Client: My target is a polyketide cyclase from Actinomycetes. Where does my minibinder sit on it?

Target sequence: MATISRTFTVAADLPRAVAYLRDFSNAEEWEPGTVSCDRLDAGEIRVGSTWHNASKLAGISTELIYELTEQAPDRLRFIGTNKTATSDDTMEFRAVGDGTEITYTAQITFNGAAKLADWPARLLFERVGGEVVDNLTGVLGKP

Starting binder: QGFYDLSKEQQKEVLRLLRMYRQEVAELLRLLDAGDPANDDLIDEKFYRIFELVRQIMEIYNQ

Consultant: On a mostly nonpolar helical stretch from target Ala113 to Arg127, with nearby strand residue Ile60 and loop residues such as Gly59 and Thr84. The binder's second helix supplies most of the contacts, while its first lies against target Leu116 and Trp119. Every structure and outcome here is a computed prediction, not a lab measurement.

Client: For the first round, would you keep Asp40Gln in the binder or drop it?

Consultant: Either way; predicted binding hardly shifts. On the second helix, Asp40 forms a salt bridge with target Arg127, and glutamine offers a hydrogen bond instead, apparently an adequate substitute. The starting sequence remains the working design, the one each new mutation is made in and compared with.

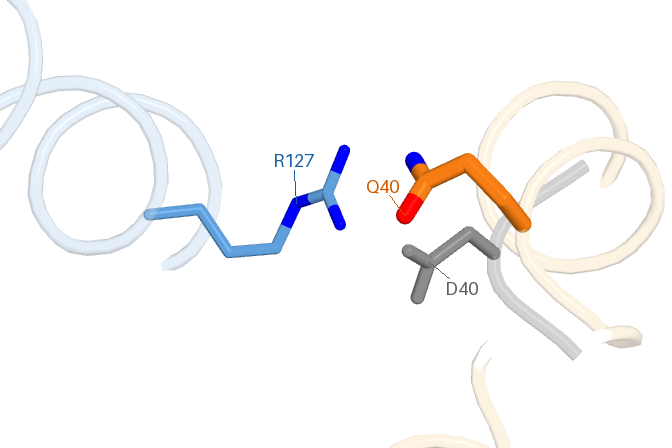
Asp40Gln beside target Arg127, with the old side chain gray, the new one orange and the target blue. Only one of the repeated predictions is pictured each time, with dashes for its possible hydrogen bonds; the text goes by what most predictions agree on, which may be fewer bonds.

Client: Is Met58Val a gain or a loss?

Consultant: A predicted gain, so Val58 enters the working design. Methionine, late in the second helix, touches target Thr84, Ala113 and Ala114; valine keeps only the alanines. A compact, less flexible side chain may fit these small residues better.

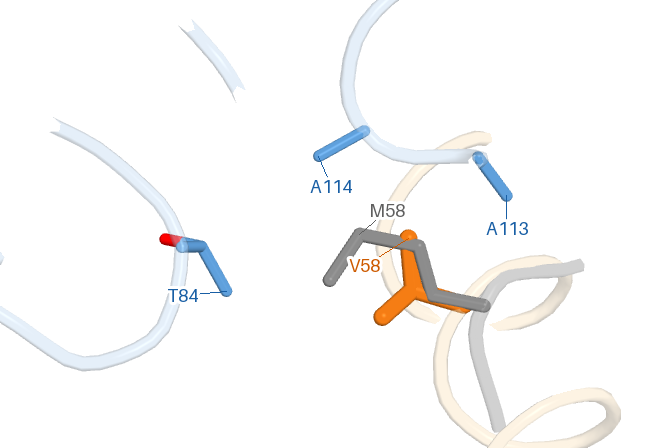
Met58Val with target Thr84, Ala113 and Ala114.

Client: Does Phe47Ile make the binder stick better?

Consultant: No, modelled binding stays roughly where it was, and Phe47 remains. In the working design, this ring midway along the second helix rests on target Leu123 and Leu124. Isoleucine keeps only Leu123, but binder Leu28 and Leu32 also reach that leucine, and binder Val54 meets target Ala117, which may compensate.

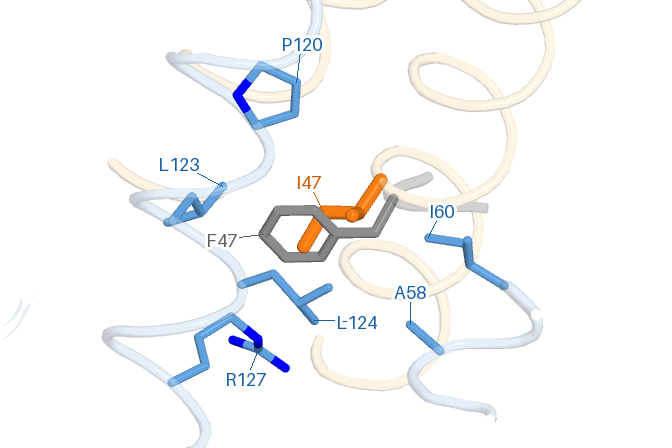
Phe47Ile with target Pro120, Leu123 and Leu124.

Client: Would you keep Phe47Tyr?

Consultant: Drop it; predicted binding suffers. Tyrosine retains target Leu123 and Leu124 and adds Pro120, so the contacts don't explain the loss. Its hydroxyl may be costly to bury in such oily surroundings.

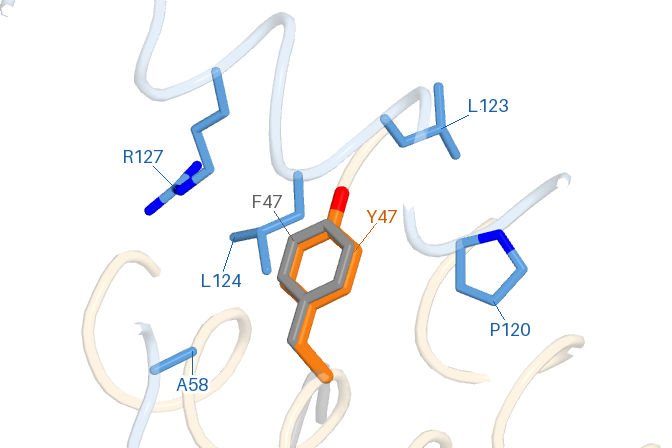
Phe47Tyr with target Pro120, Leu123 and Leu124.

Client: Is Phe51Val a gain or a loss, in your view?

Consultant: A loss, by the prediction. From the second helix, Phe51 spans target Ile60, Ala117, Pro120, Ala121 and Leu124. Valine reaches only Ile60, probably leaving the hydrophobic space between strand and helix underfilled.

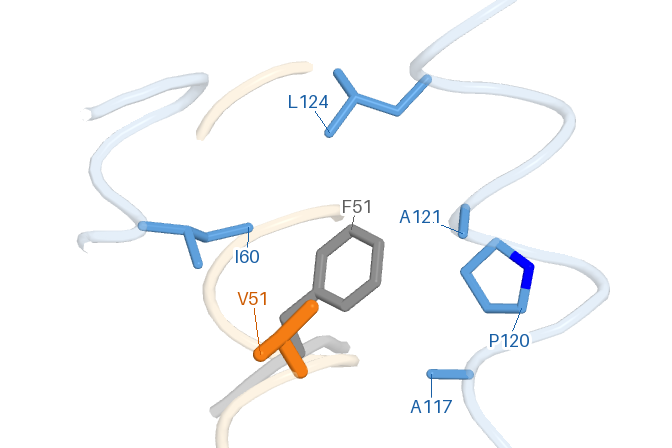
Phe51Val with target Ile60, Ala117, Pro120, Ala121 and Leu124.

Client: Does Leu28Phe improve binding?

Consultant: No, it makes computed binding worse. Leu28, on the first helix, lies against target Trp119, and phenylalanine touches both Trp119 and Leu123. The ring may be too bulky to sit comfortably, despite the extra contact.

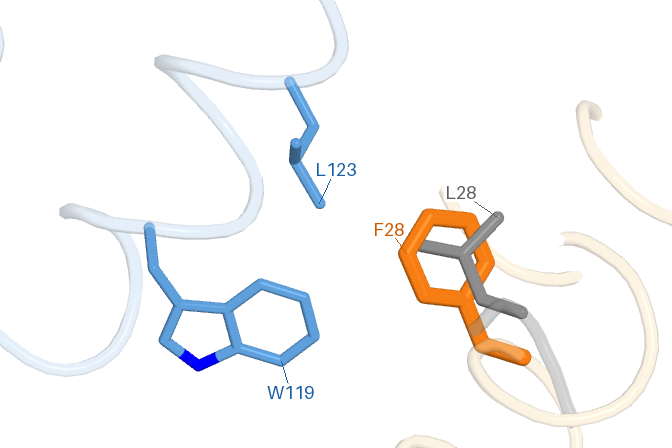
Leu28Phe with target Trp119 and Leu123.

Client: Keep or drop Asn39Asp?

Consultant: Either would do; expected binding is about level, so the working design retains Asn39. Neither residue makes a lasting target contact from this binder loop, which probably explains why the added charge matters little.

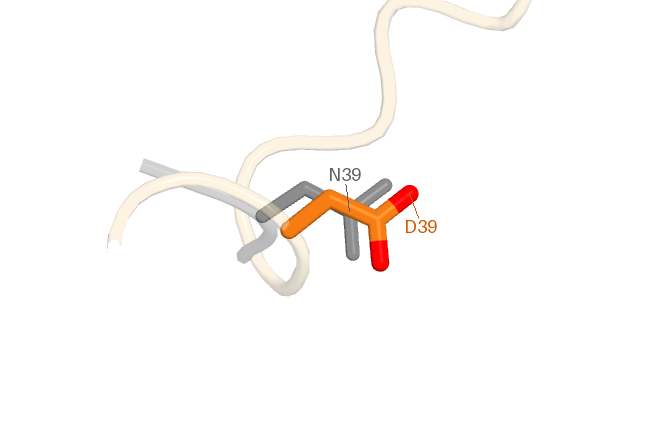
Asn39Asp, with no target residue near enough to draw.

Client: Does Phe51Trp count as a gain or a loss?

Consultant: Seemingly neither; the prediction is a wash, and Phe51 stays. Tryptophan holds target Ile60 and Ala117 and trades Pro120, Ala121 and Leu124 for Phe110, while binder Leu32 picks up target Leu123. Another large aromatic apparently serves here where valine falls short.

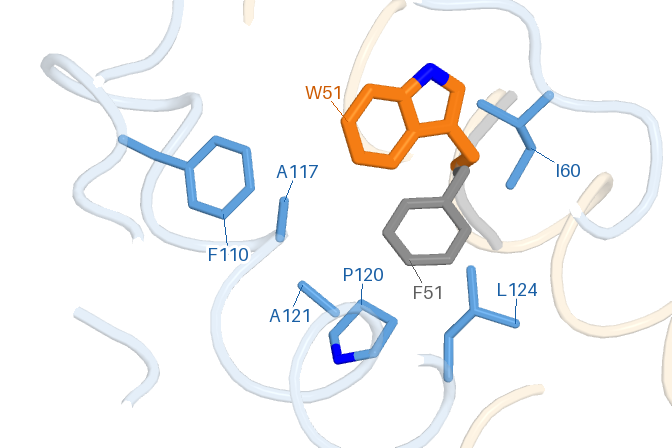
Phe51Trp with target Ile60, Phe110, Ala117, Pro120, Ala121 and Leu124.

Client: Does the binder hold on better with Phe47Val?

Consultant: No, predicted binding weakens. Where phenylalanine rests on target Leu123 and Leu124, valine only grazes Pro120 and Leu124. Binder Leu28 and Leu32 gain target Leu123, and Leu32 also meets Trp119, evidently without making up the difference. Since isoleucine is tolerated, the problem seems to be reach more than the missing ring.

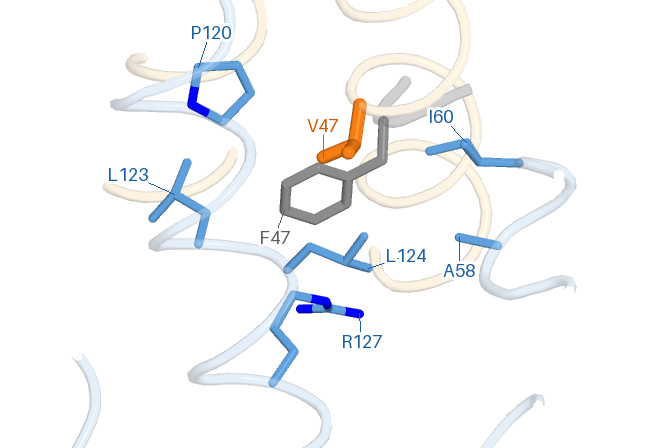
Phe47Val with target Pro120, Leu123 and Leu124.

Client: Would you carry Val54Phe forward?

Consultant: Drop it; modelled binding suffers badly. Val54, on the second helix, nestles against target Ala114 and Leu116. With phenylalanine the binder cannot be placed reliably, so I can only infer that the ring lacks room.

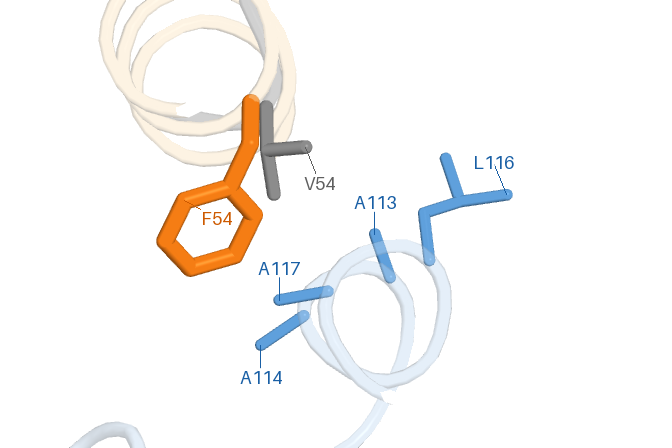
Val54Phe with target Ala113, Ala114, Leu116 and Ala117.

Client: Which way does Phe51Lys go?

Consultant: It is a large predicted loss. No dependable bound arrangement emerges, so lysine's contacts are unknown. The likely cause is a charge placed in the nonpolar patch that phenylalanine covers, around target Ile60, Pro120 and Leu124.

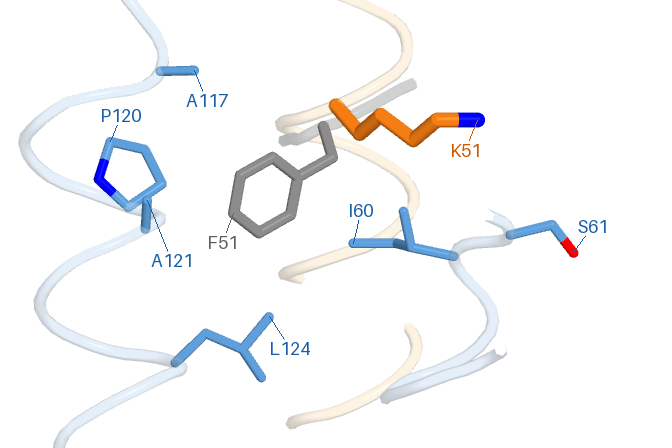
Phe51Lys with target Ile60, Ser61, Ala117, Pro120, Ala121 and Leu124.

Client: Does Leu28Trp help the binder stick?

Consultant: No, it makes expected binding far worse. Leucine's contact with target Trp119 gives way to a complex too uncertain to interpret. Phenylalanine hurts here and the larger tryptophan hurts more, which suggests a size limit.

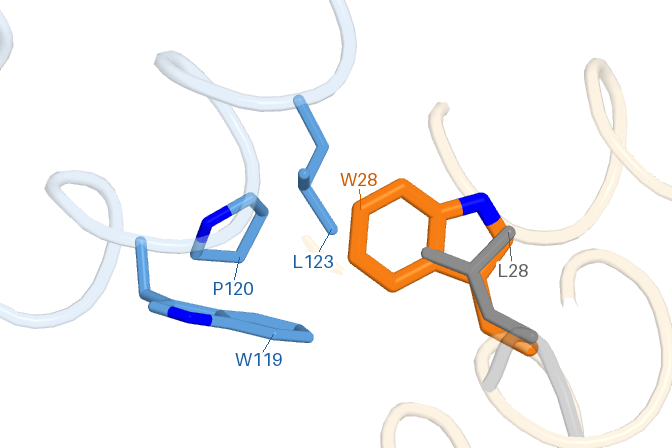
Leu28Trp with target Trp119, Pro120 and Leu123.

Client: Should Ile43His stay or go?

Consultant: Let it go; computed binding declines. Ile43, early in the second helix, leans on target Arg127. Histidine scarcely brushes that arginine, and binder Asp40 loses its salt bridge to it. Isoleucine may hold the long side chain in place for charge pairing.

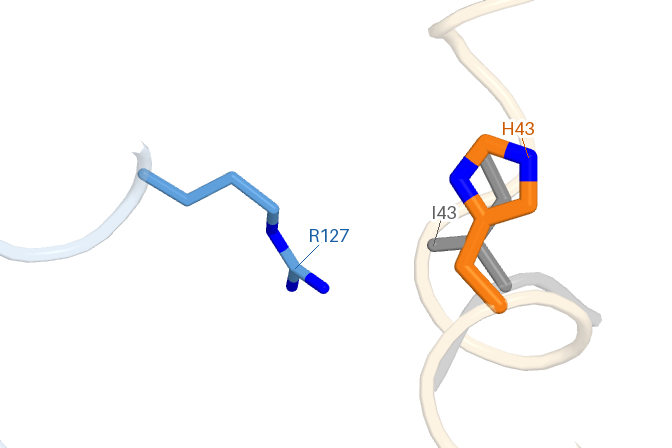
Ile43His with target Arg127.

Client: Is Phe47Gly a gain or a loss?

Consultant: A heavy loss in predicted binding, with no trustworthy placement of the binder. Glycine has no side chain to cover target Leu123 and Leu124, and it may also loosen the helix. That fits the decline from isoleucine to valine.

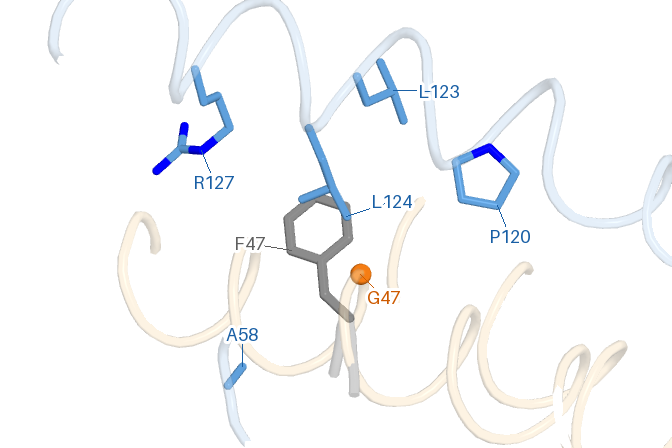
Phe47Gly with target Pro120, Leu123 and Leu124.

Client: Does Arg55Ile strengthen binding?

Consultant: Yes, predicted binding improves greatly, and Ile55 joins Val58 in the working design. Arginine at this second-helix position has no stable target contact, whereas isoleucine meets target Ile60. Binder Tyr48 also gains Ile60, binder Phe47 reaches target Arg127, and binder Val54 meets target Ala117. A nonpolar partner for the strand plausibly helps the whole helix settle.

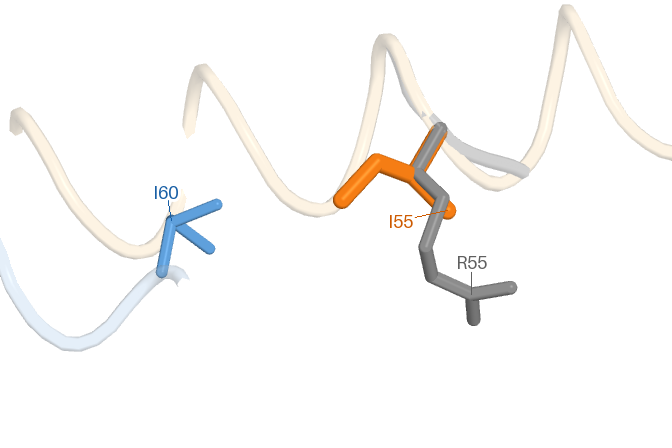
Arg55Ile with target Ile60.

Client: Would you keep or drop Val25Gly?

Consultant: Keep it; modelled binding improves greatly, so the working design takes Gly25. Val25, on the first helix, touches target Trp119 in the starting design but has no consistent contact by this round. Glycine only skims Trp119, yet binder Tyr21 now packs against that tryptophan and hydrogen-bonds to it, and binder Leu28 regains contact with it. Removing the side chain probably lets these neighbours close in.

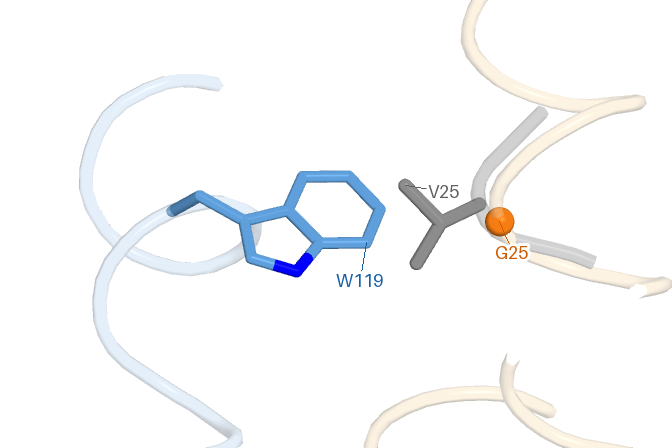
Val25Gly with target Trp119.

Client: Is Tyr48Phe a gain or a loss?

Consultant: Neither, as predicted, so Tyr48 stays. Both rings reach from the second helix to target Ala58, Gly59 and Ile60, suggesting that the hydroxyl adds little.

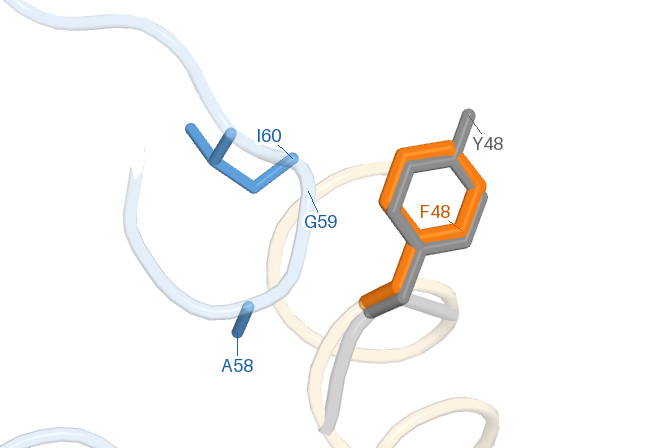
Tyr48Phe with target Ala58, Gly59 and Ile60.

Client: Which design ranks best overall?

Consultant: Val25Gly/Arg55Ile/Met58Val, which has a confidently modelled interface and is predicted to bind far better than the start.

Its sequence: QGFYDLSKEQQKEVLRLLRMYRQEGAELLRLLDAGDPANDDLIDEKFYRIFELVIQIVEIYNQ

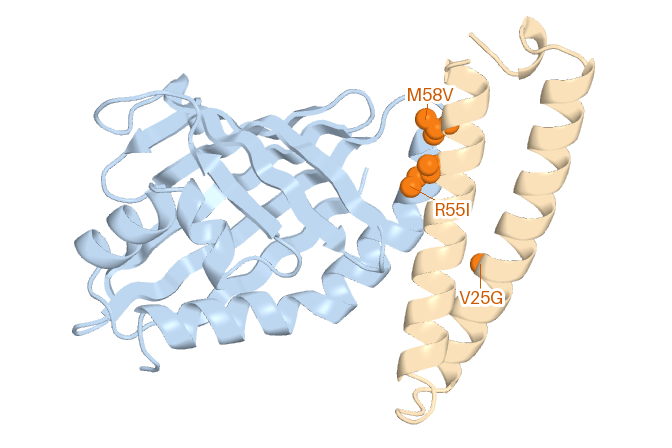
The whole complex, with the target pale blue, the binder pale orange and Val25Gly/Arg55Ile/Met58Val marked as orange spheres.

Client: What does this target want from a binder?

Consultant: The predictions favor a hydrophobic face with polar contacts at its edges. At its centre, binder position 51 suits a large aromatic between target Ile60 and the helical stretch, and position 47 suits phenylalanine or isoleucine against target Leu123. Isoleucine at 55 and tyrosine or phenylalanine at 48 cover target Ile60, while compact valines suit 54 and 58, near target Ala113 to Leu116.

Around target Trp119, they favor glycine at binder position 25, with Tyr21, Leu28 and Leu29 doing the packing. Binder Leu18, Tyr21 and Ile57 help enclose target Leu116. Target Arg127 is met by binder Ile43 and salt bridges from Asp40 and Asp44, though glutamine also serves at 40.

In the binder, they argue against aromatic bulk at 28 or 54, valine or lysine at 51, histidine at 43, and either a hydroxyl-bearing ring or too short a side chain at 47.